# Antibody replacements against Immunity protein 8

Target, Immunity protein 8 from Actinomycetes: MRAVLRSAHSADVDLATYVPADPADDGVWVRLIVGPAGGPGEESFDVLVCTPLWLRRVVRVQGPRLGRHHLIVDPLDLPAAVEFLRDRIENLTAPTWNELGERIAHLGSWEFEDYRP

Starting antibody Fv, with each chain numbered sequentially: VH: DVQLQESGPSLVKPSQTLSLTCSVTGDSVARGGWSWIRKFPGNRLEYMGYVNDELQKFYNPSLKSRISITRDTSKNQYYLDLNSVTTEDTATYYCANDKLAYWGQGTLVTVSA VL: DIVLTQSPATLSVTPGNSVSLSCRASQSISKFLHWYQQKSHESPRLLIKAASRLVSGIPSRFSGSGSGTDFTLSINSVETEDFGMYFCQQDYKRPYTFGGGTKLEIK

This is the structural model for those sequences.
Amino acid sequence: MRAVLRSAHSADVDLATYVPADPADDGVWVRLIVGPAGGPGEESFDVLVCTPLWLRRVVRVQGPRLGRHHLIVDPLDLPAAVEFLRDRIENLTAPTWNELGERIAHLGSWEFEDYRP
Amino acid sequence: DVQLQESGPSLVKPSQTLSLTCSVTGDSVARGGWSWIRKFPGNRLEYMGYVNDELQKFYNPSLKSRISITRDTSKNQYYLDLNSVTTEDTATYYCANDKLAYWGQGTLVTVSA
Amino acid sequence: DIVLTQSPATLSVTPGNSVSLSCRASQSISKFLHWYQQKSHESPRLLIKAASRLVSGIPSRFSGSGSGTDFTLSINSVETEDFGMYFCQQDYKRPYTFGGGTKLEIK
């Protein structure tokens, strides 16, 4: 089974028109809508697309952080970042959608990650 | 299991600052995002804002510069401060996680002279 | 801000009958529409996530449908414990917003 990236958006900026004040120092949350290829259904995964200067500033202020679900780029180019994520996601395979979702969850925070029986 | 509990005054005078605390158990406030929501008389709900573990904050523009949301990871608590309140700020205040799946029980705050 | 318009404002129903509640968004919000129930003196309870996904522990008589701008919560064979307020909520764009609510009451 393969995944397809159906769409991407950000709750904070418009991905198509956003122009960073400093493309070398920025971080933007991107929500990826991913579903099984050739079938219905979709789920969301959140990725923080950010630059090394943004990370340096954040870590200096806040201290250490885990780097889970970050995509590090330089400069910030959201269309290019989405295409990189599309390629990585659409080249994954797994026997089932749940297993594929778990592999995608290494890239972005999965909407069901906090729902565990 | 994750539990959230609001605490603070039930009565605040106009022009004062409303300050509320959310105590979190079963999860760490240092991880993820944490929100405040209020329900006005007449059942209108308003999302007030959040803070997360990347120090990102969002405040509803309707609250402008009156709102502040902060956290204290050593106490596993996060806070709401709402400045310069009026009687229109009378509402039940809820804390909740970022996904709005876990809610506190709510605390009624009345703003009255 | 994205406005969510719920209709009807009040729905009177005899237990055992089925009902549908509407939520309309002022712009497309994809599937990022969630449904909550709030009974008197309780916190909101998440029923349906992402338009159609039933939350664990919620009775199967509840279902959701829709995407884009038009969303429906359906209750098949309403039970007496179902009376109360129902809200839709979107998390597609900040600020997150709620609908004005539908009161489900006994006829």

All structures and binding outcomes here are computed, not measured.

## Trial 1: light F32Y and R94Y

Claim: light F32Y with R94Y improves on the starting design, the first incumbent. Agree or disagree?

Prediction: Disagree; it binds far worse. In the incumbent, light F32 in CDR-L1 rests against target H9, R31, I33 and S44. Light R94 in CDR-L3 forms a backbone hydrogen bond with target A11 and a salt bridge with target D12. Crowding by the added hydroxyl at 32 or loss of charge at 94 could hurt, but the variant cannot be placed reliably, so the cause stays open.

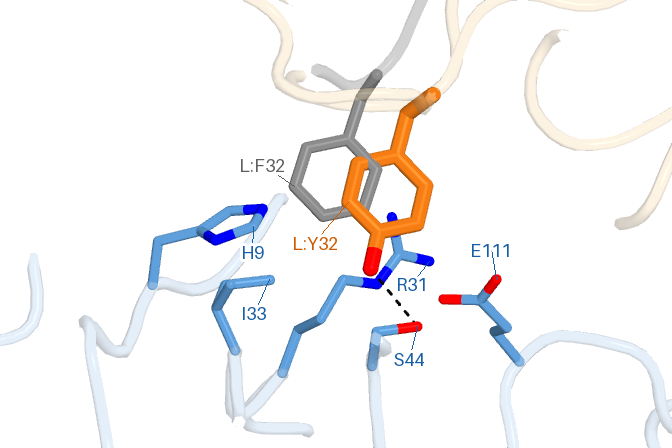
Light F32Y (old side chain gray, new orange) beside target H9, R31, I33, S44 and E111 (blue). Throughout, dashed lines are the polar contacts of just the one model drawn; only those that persist from model to model count as bonds in the text.

## Trial 2: heavy K99H and light Y92H

Is heavy K99H with light Y92H favourable for binding?

Prediction: No, unfavourable. Heavy K99 in CDR-H3 forms a salt bridge with target D114, and light Y92 in CDR-L3 lies against target H9. Histidine is mostly uncharged and smaller than tyrosine, so either contact might suffer, although the variant's position on the target is uncertain.

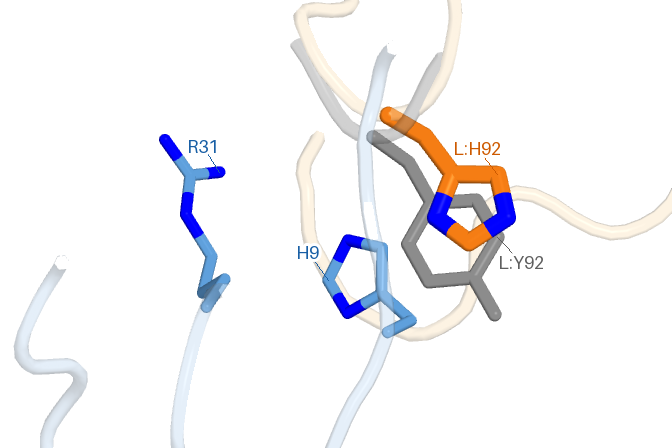
Light Y92H with target H9 and R31.

## Trial 3: heavy A101R

Should heavy A101R be avoided?

Prediction: Not necessarily; it is neutral. Heavy A101 in CDR-H3 touches target Y115, whereas arginine finds no lasting partner. The small contact appears dispensable, and the incumbent stays.

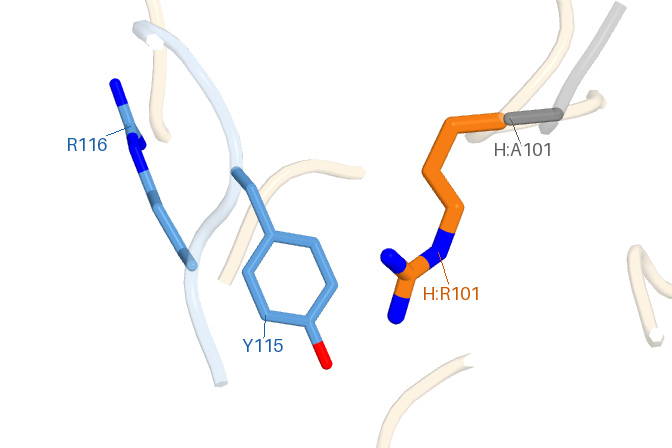
Heavy A101R with target Y115 and R116.

## Trial 4: light K31S

With light K31S, would the binder hold the target more firmly?

Prediction: No, about as firmly as before. Light K31 in CDR-L1 lies against target E42, which the shorter serine only grazes. Lysine's length and charge seem to add little here.

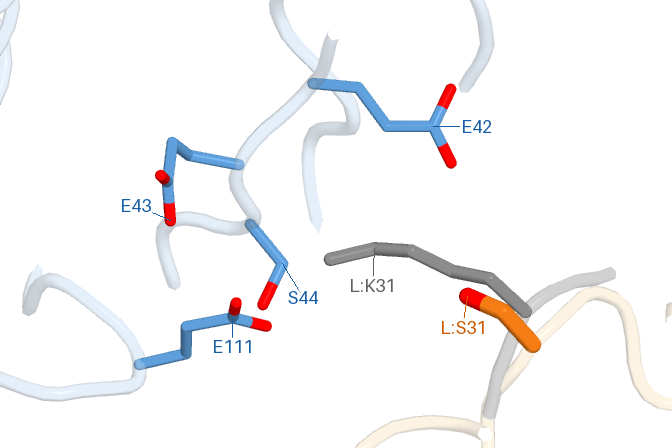
Light K31S with target E42, E43, S44 and E111.

## Trial 5: light F32Y and Y92L

Does the binder gain or lose affinity with light F32Y and Y92L?

Prediction: It loses affinity. Both original rings meet target H9. Adding a hydroxyl to one and exchanging the other for a branched side chain may spoil that shared fit, but no dependable bound structure emerges to show this.

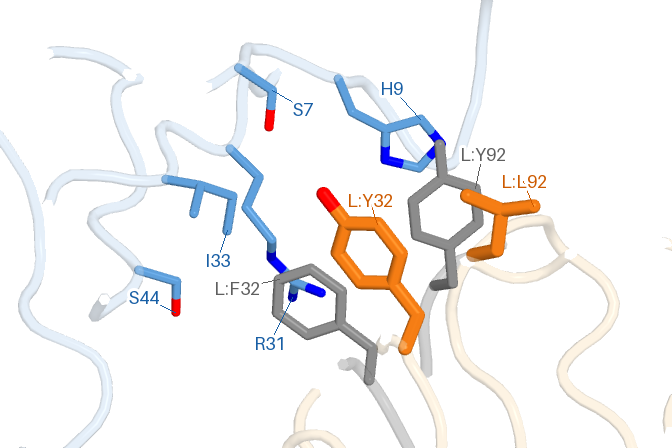
Light F32Y and Y92L with target S7, H9, R31, I33 and S44.

## Trial 6: heavy N52L and light F32Y

How does heavy N52L with light F32Y compare with the incumbent?

Prediction: It probably underperforms. Heavy N52 in CDR-H2 only brushes target W29, while light F32 sits against the patch around target R31. The new contacts are unresolved. Light F32Y recurs in three losing pairs, which makes it suspect, though none isolates it.

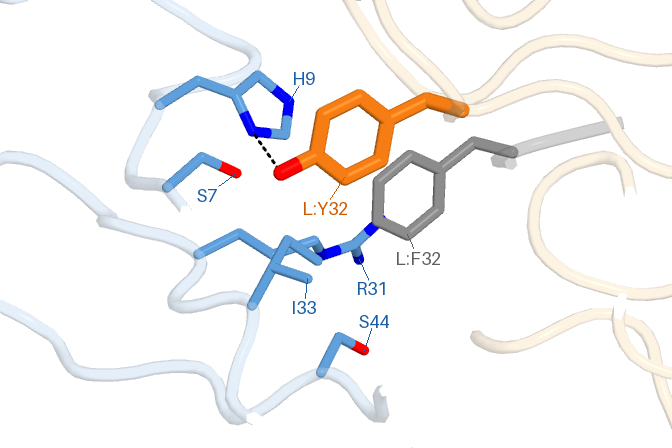
Light F32Y with target S7, H9, R31, I33 and S44.

## Trial 7: heavy Y102F and light F32M

Claim: heavy Y102F with light F32M beats the incumbent. Agree or disagree?

Prediction: Disagree; it is about equal. Heavy 102 in CDR-H3 goes from grazing target D114 to resting against D114 and Y115. Light M32 keeps target H9 and R31 but gives up I33 and S44, and the backbone hydrogen bond between light D91 and target R31 disappears. Gains and losses may cancel. The starting design remains the incumbent.

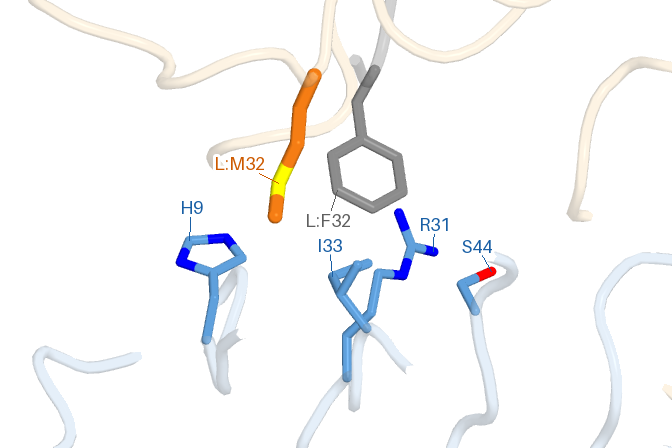
Light F32M with target H9, R31, I33 and S44.

## Trial 8: heavy E54F

Is heavy E54F a favourable replacement?

Prediction: Yes, strongly favourable. Heavy E54 in CDR-H2 touches target W29 and R65, forming a salt bridge with the latter. Phenylalanine gives up the bridge but keeps both neighbours and adds target L48, W54 and H70. This largely hydrophobic, aromatic pocket probably suits a ring better than a carboxylate, which is costly to remove from water.

Nearby, heavy D53 gains contact with target R65, heavy L55 with target V61, and heavy Q56 with target W54. This variant becomes the incumbent.

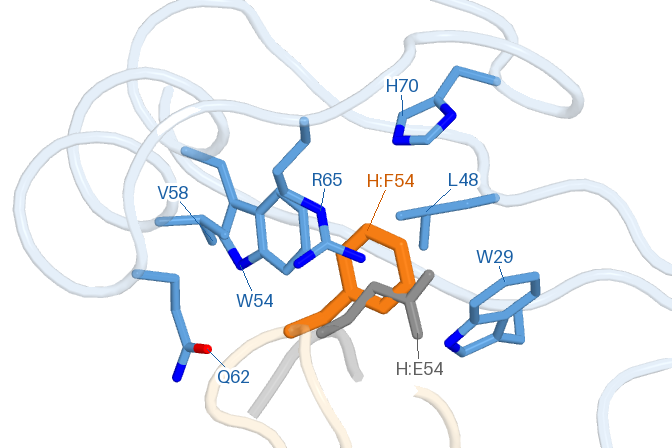
Heavy E54F with target W29, L48, W54, V58, Q62, R65 and H70.

## Trial 9: light V55Y

Should light V55Y be avoided?

Prediction: Not necessarily; binding is about the same. Light V55 in CDR-L2 has no stable target contact, while tyrosine reaches target Y115. That extra aromatic contact brings no clear benefit, and the replacement is not kept.

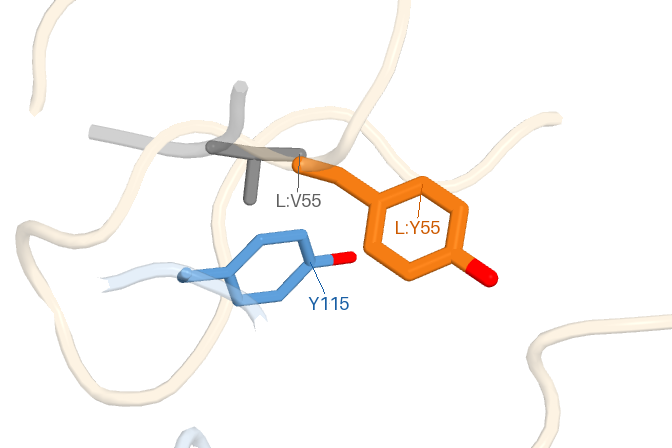
Light V55Y with target Y115.

## Trial 10: heavy K99M

Would heavy K99M give a firmer hold on the target?

Prediction: No, about as firm as before. In this incumbent, heavy K99 merely skims target D46 and E111. Uncharged methionine settles against target Y115, but heavy D53 loses its packing against target R65, possibly offsetting the gain. Lysine stays.

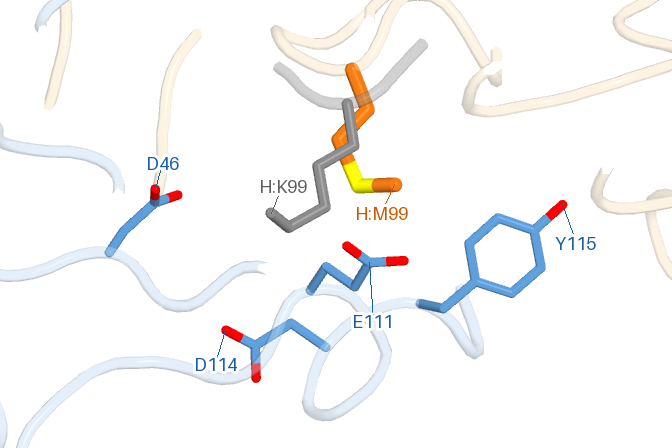
Heavy K99M with target D46, E111, D114 and Y115.

## Trial 11: heavy F54Y and light V55E

Does affinity rise or fall with heavy F54Y and light V55E?

Prediction: It rises. Heavy Y54 keeps phenylalanine's contacts, adds target V58, and hydrogen-bonds to target H69 and H70. Light E55 only brushes target Y115, where valine has no regular partner. The tyrosine hydroxyl plausibly satisfies polar groups in the pocket, but the paired replacements cannot be credited separately. Both pass into the new incumbent.

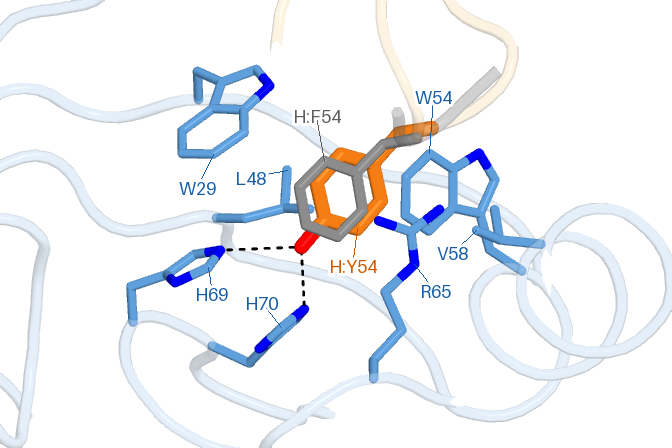
Heavy F54Y with target W29, L48, W54, V58, R65, H69 and H70.

## Trial 12: heavy A101V

How does heavy A101V fare against the incumbent?

Prediction: It probably matches it. Heavy A101 now makes no persistent target contact, and neither does valine, so the added hydrophobic bulk apparently goes unused. Alanine stays.

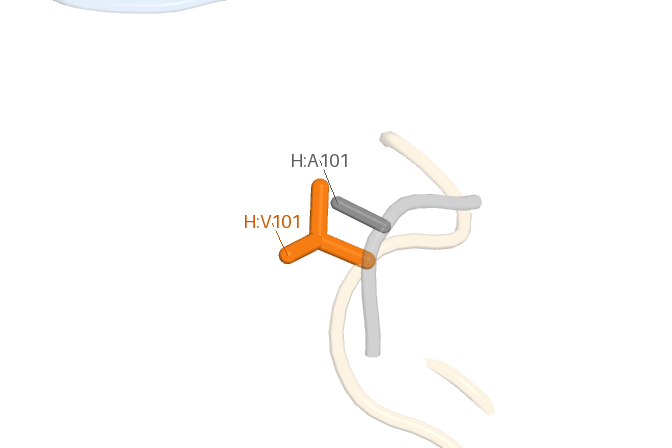
Heavy A101V, with no target residue close enough to draw.

## Trial 13: light R53K

Claim: light R53K makes a better binder. Agree or disagree?

Prediction: Disagree; it is about equal. Light R53 in CDR-L2 forms a salt bridge with target E111 and leans on target F112. Lysine preserves both and adds a bridge to target E43. Either positive side chain seems adequate, and arginine stays.

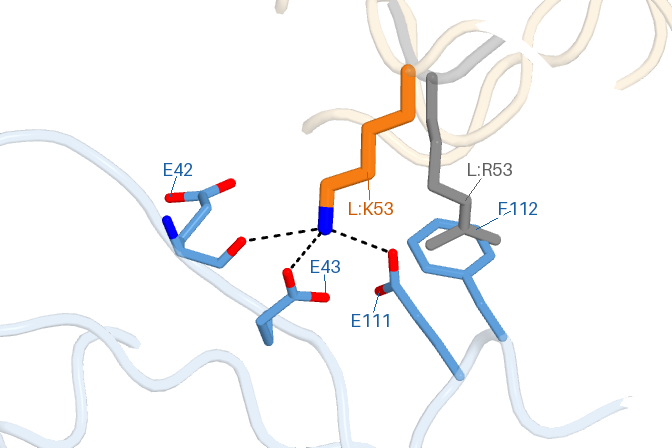
Light R53K with target E42, E43, E111 and F112.

## Trial 14: heavy A30G and light I29V

Is heavy A30G with light I29V favourable?

Prediction: Neither favourable nor harmful. Glycine removes the faint touch between heavy A30 in CDR-H1 and target Q62. Light 29 in CDR-L1 lacks a lasting target contact with either side chain. Neither replacement is kept.

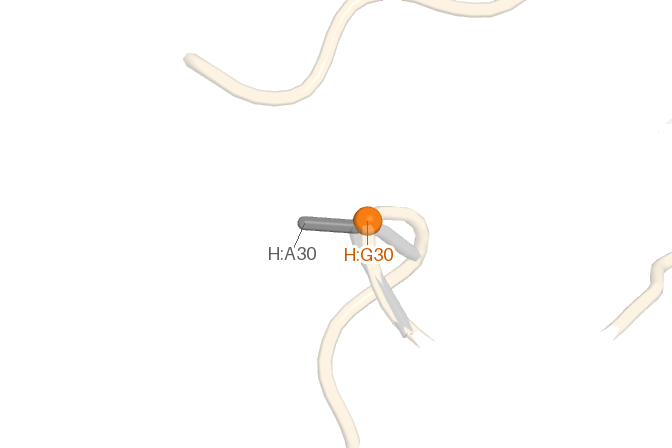
Heavy A30G, with no target residue near enough to show.

## Trial 15: light I29V

Would light I29V alone tighten the binder's hold?

Prediction: No, it holds about as firmly. Neither isoleucine nor valine consistently engages the target, so trimming one carbon probably leaves the interface undisturbed. The incumbent stands.

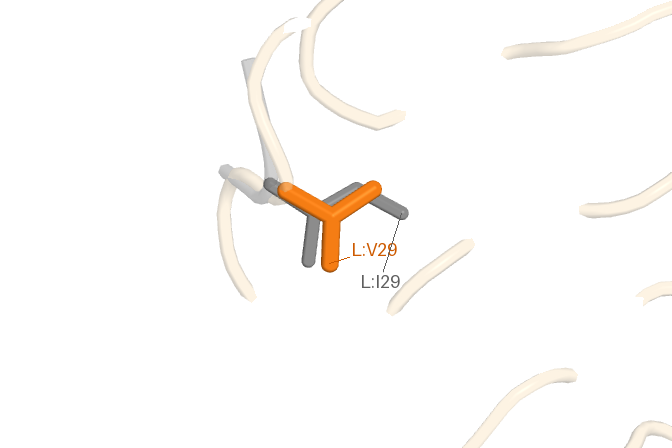
Light I29V, with no target residue within drawing range.

## The resulting design: heavy E54Y and light V55E

The best design carries these two replacements and is predicted to bind far better than the start, with a confidently modelled interface: VH: DVQLQESGPSLVKPSQTLSLTCSVTGDSVARGGWSWIRKFPGNRLEYMGYVNDYLQKFYNPSLKSRISITRDTSKNQYYLDLNSVTTEDTATYYCANDKLAYWGQGTLVTVSA VL: DIVLTQSPATLSVTPGNSVSLSCRASQSISKFLHWYQQKSHESPRLLIKAASRLESGIPSRFSGSGSGTDFTLSINSVETEDFGMYFCQQDYKRPYTFGGGTKLEIK

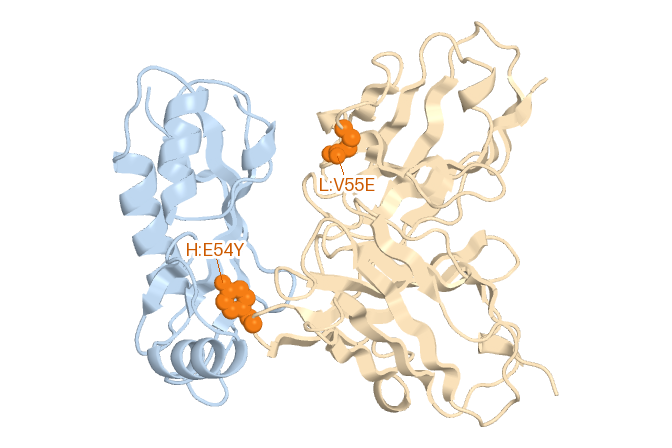
The final complex, with target pale blue, binder pale orange, and the heavy E54Y and light V55E side chains as orange spheres.

## What this target wants

Above all, the predictions favour an aromatic ring at heavy 54, facing target W29, L48, W54, R65 and H70. The best design uses tyrosine, which also offers hydrogen bonds. Around it, acidic heavy D53 pairs with target R65, and hydrophobic heavy L55 covers target V61 and Q62. Polar heavy Q56 hydrogen-bonds to target G27 and W29, as heavy framework residue R71 does to target Q62.

On the light chain, the predictions favour keeping the F32 and Y92 rings against target H9, along with complementary charges: light D91 for target R31, light R94 for target D12, and arginine or lysine at light 53 for target E111.

They argue against glutamate at heavy 54, the tested pairs containing light F32Y, and heavy K99H combined with light Y92H. Extra contact with target Y115 brings no clear predicted gain, nor does adjusting side chains that scarcely reach the target.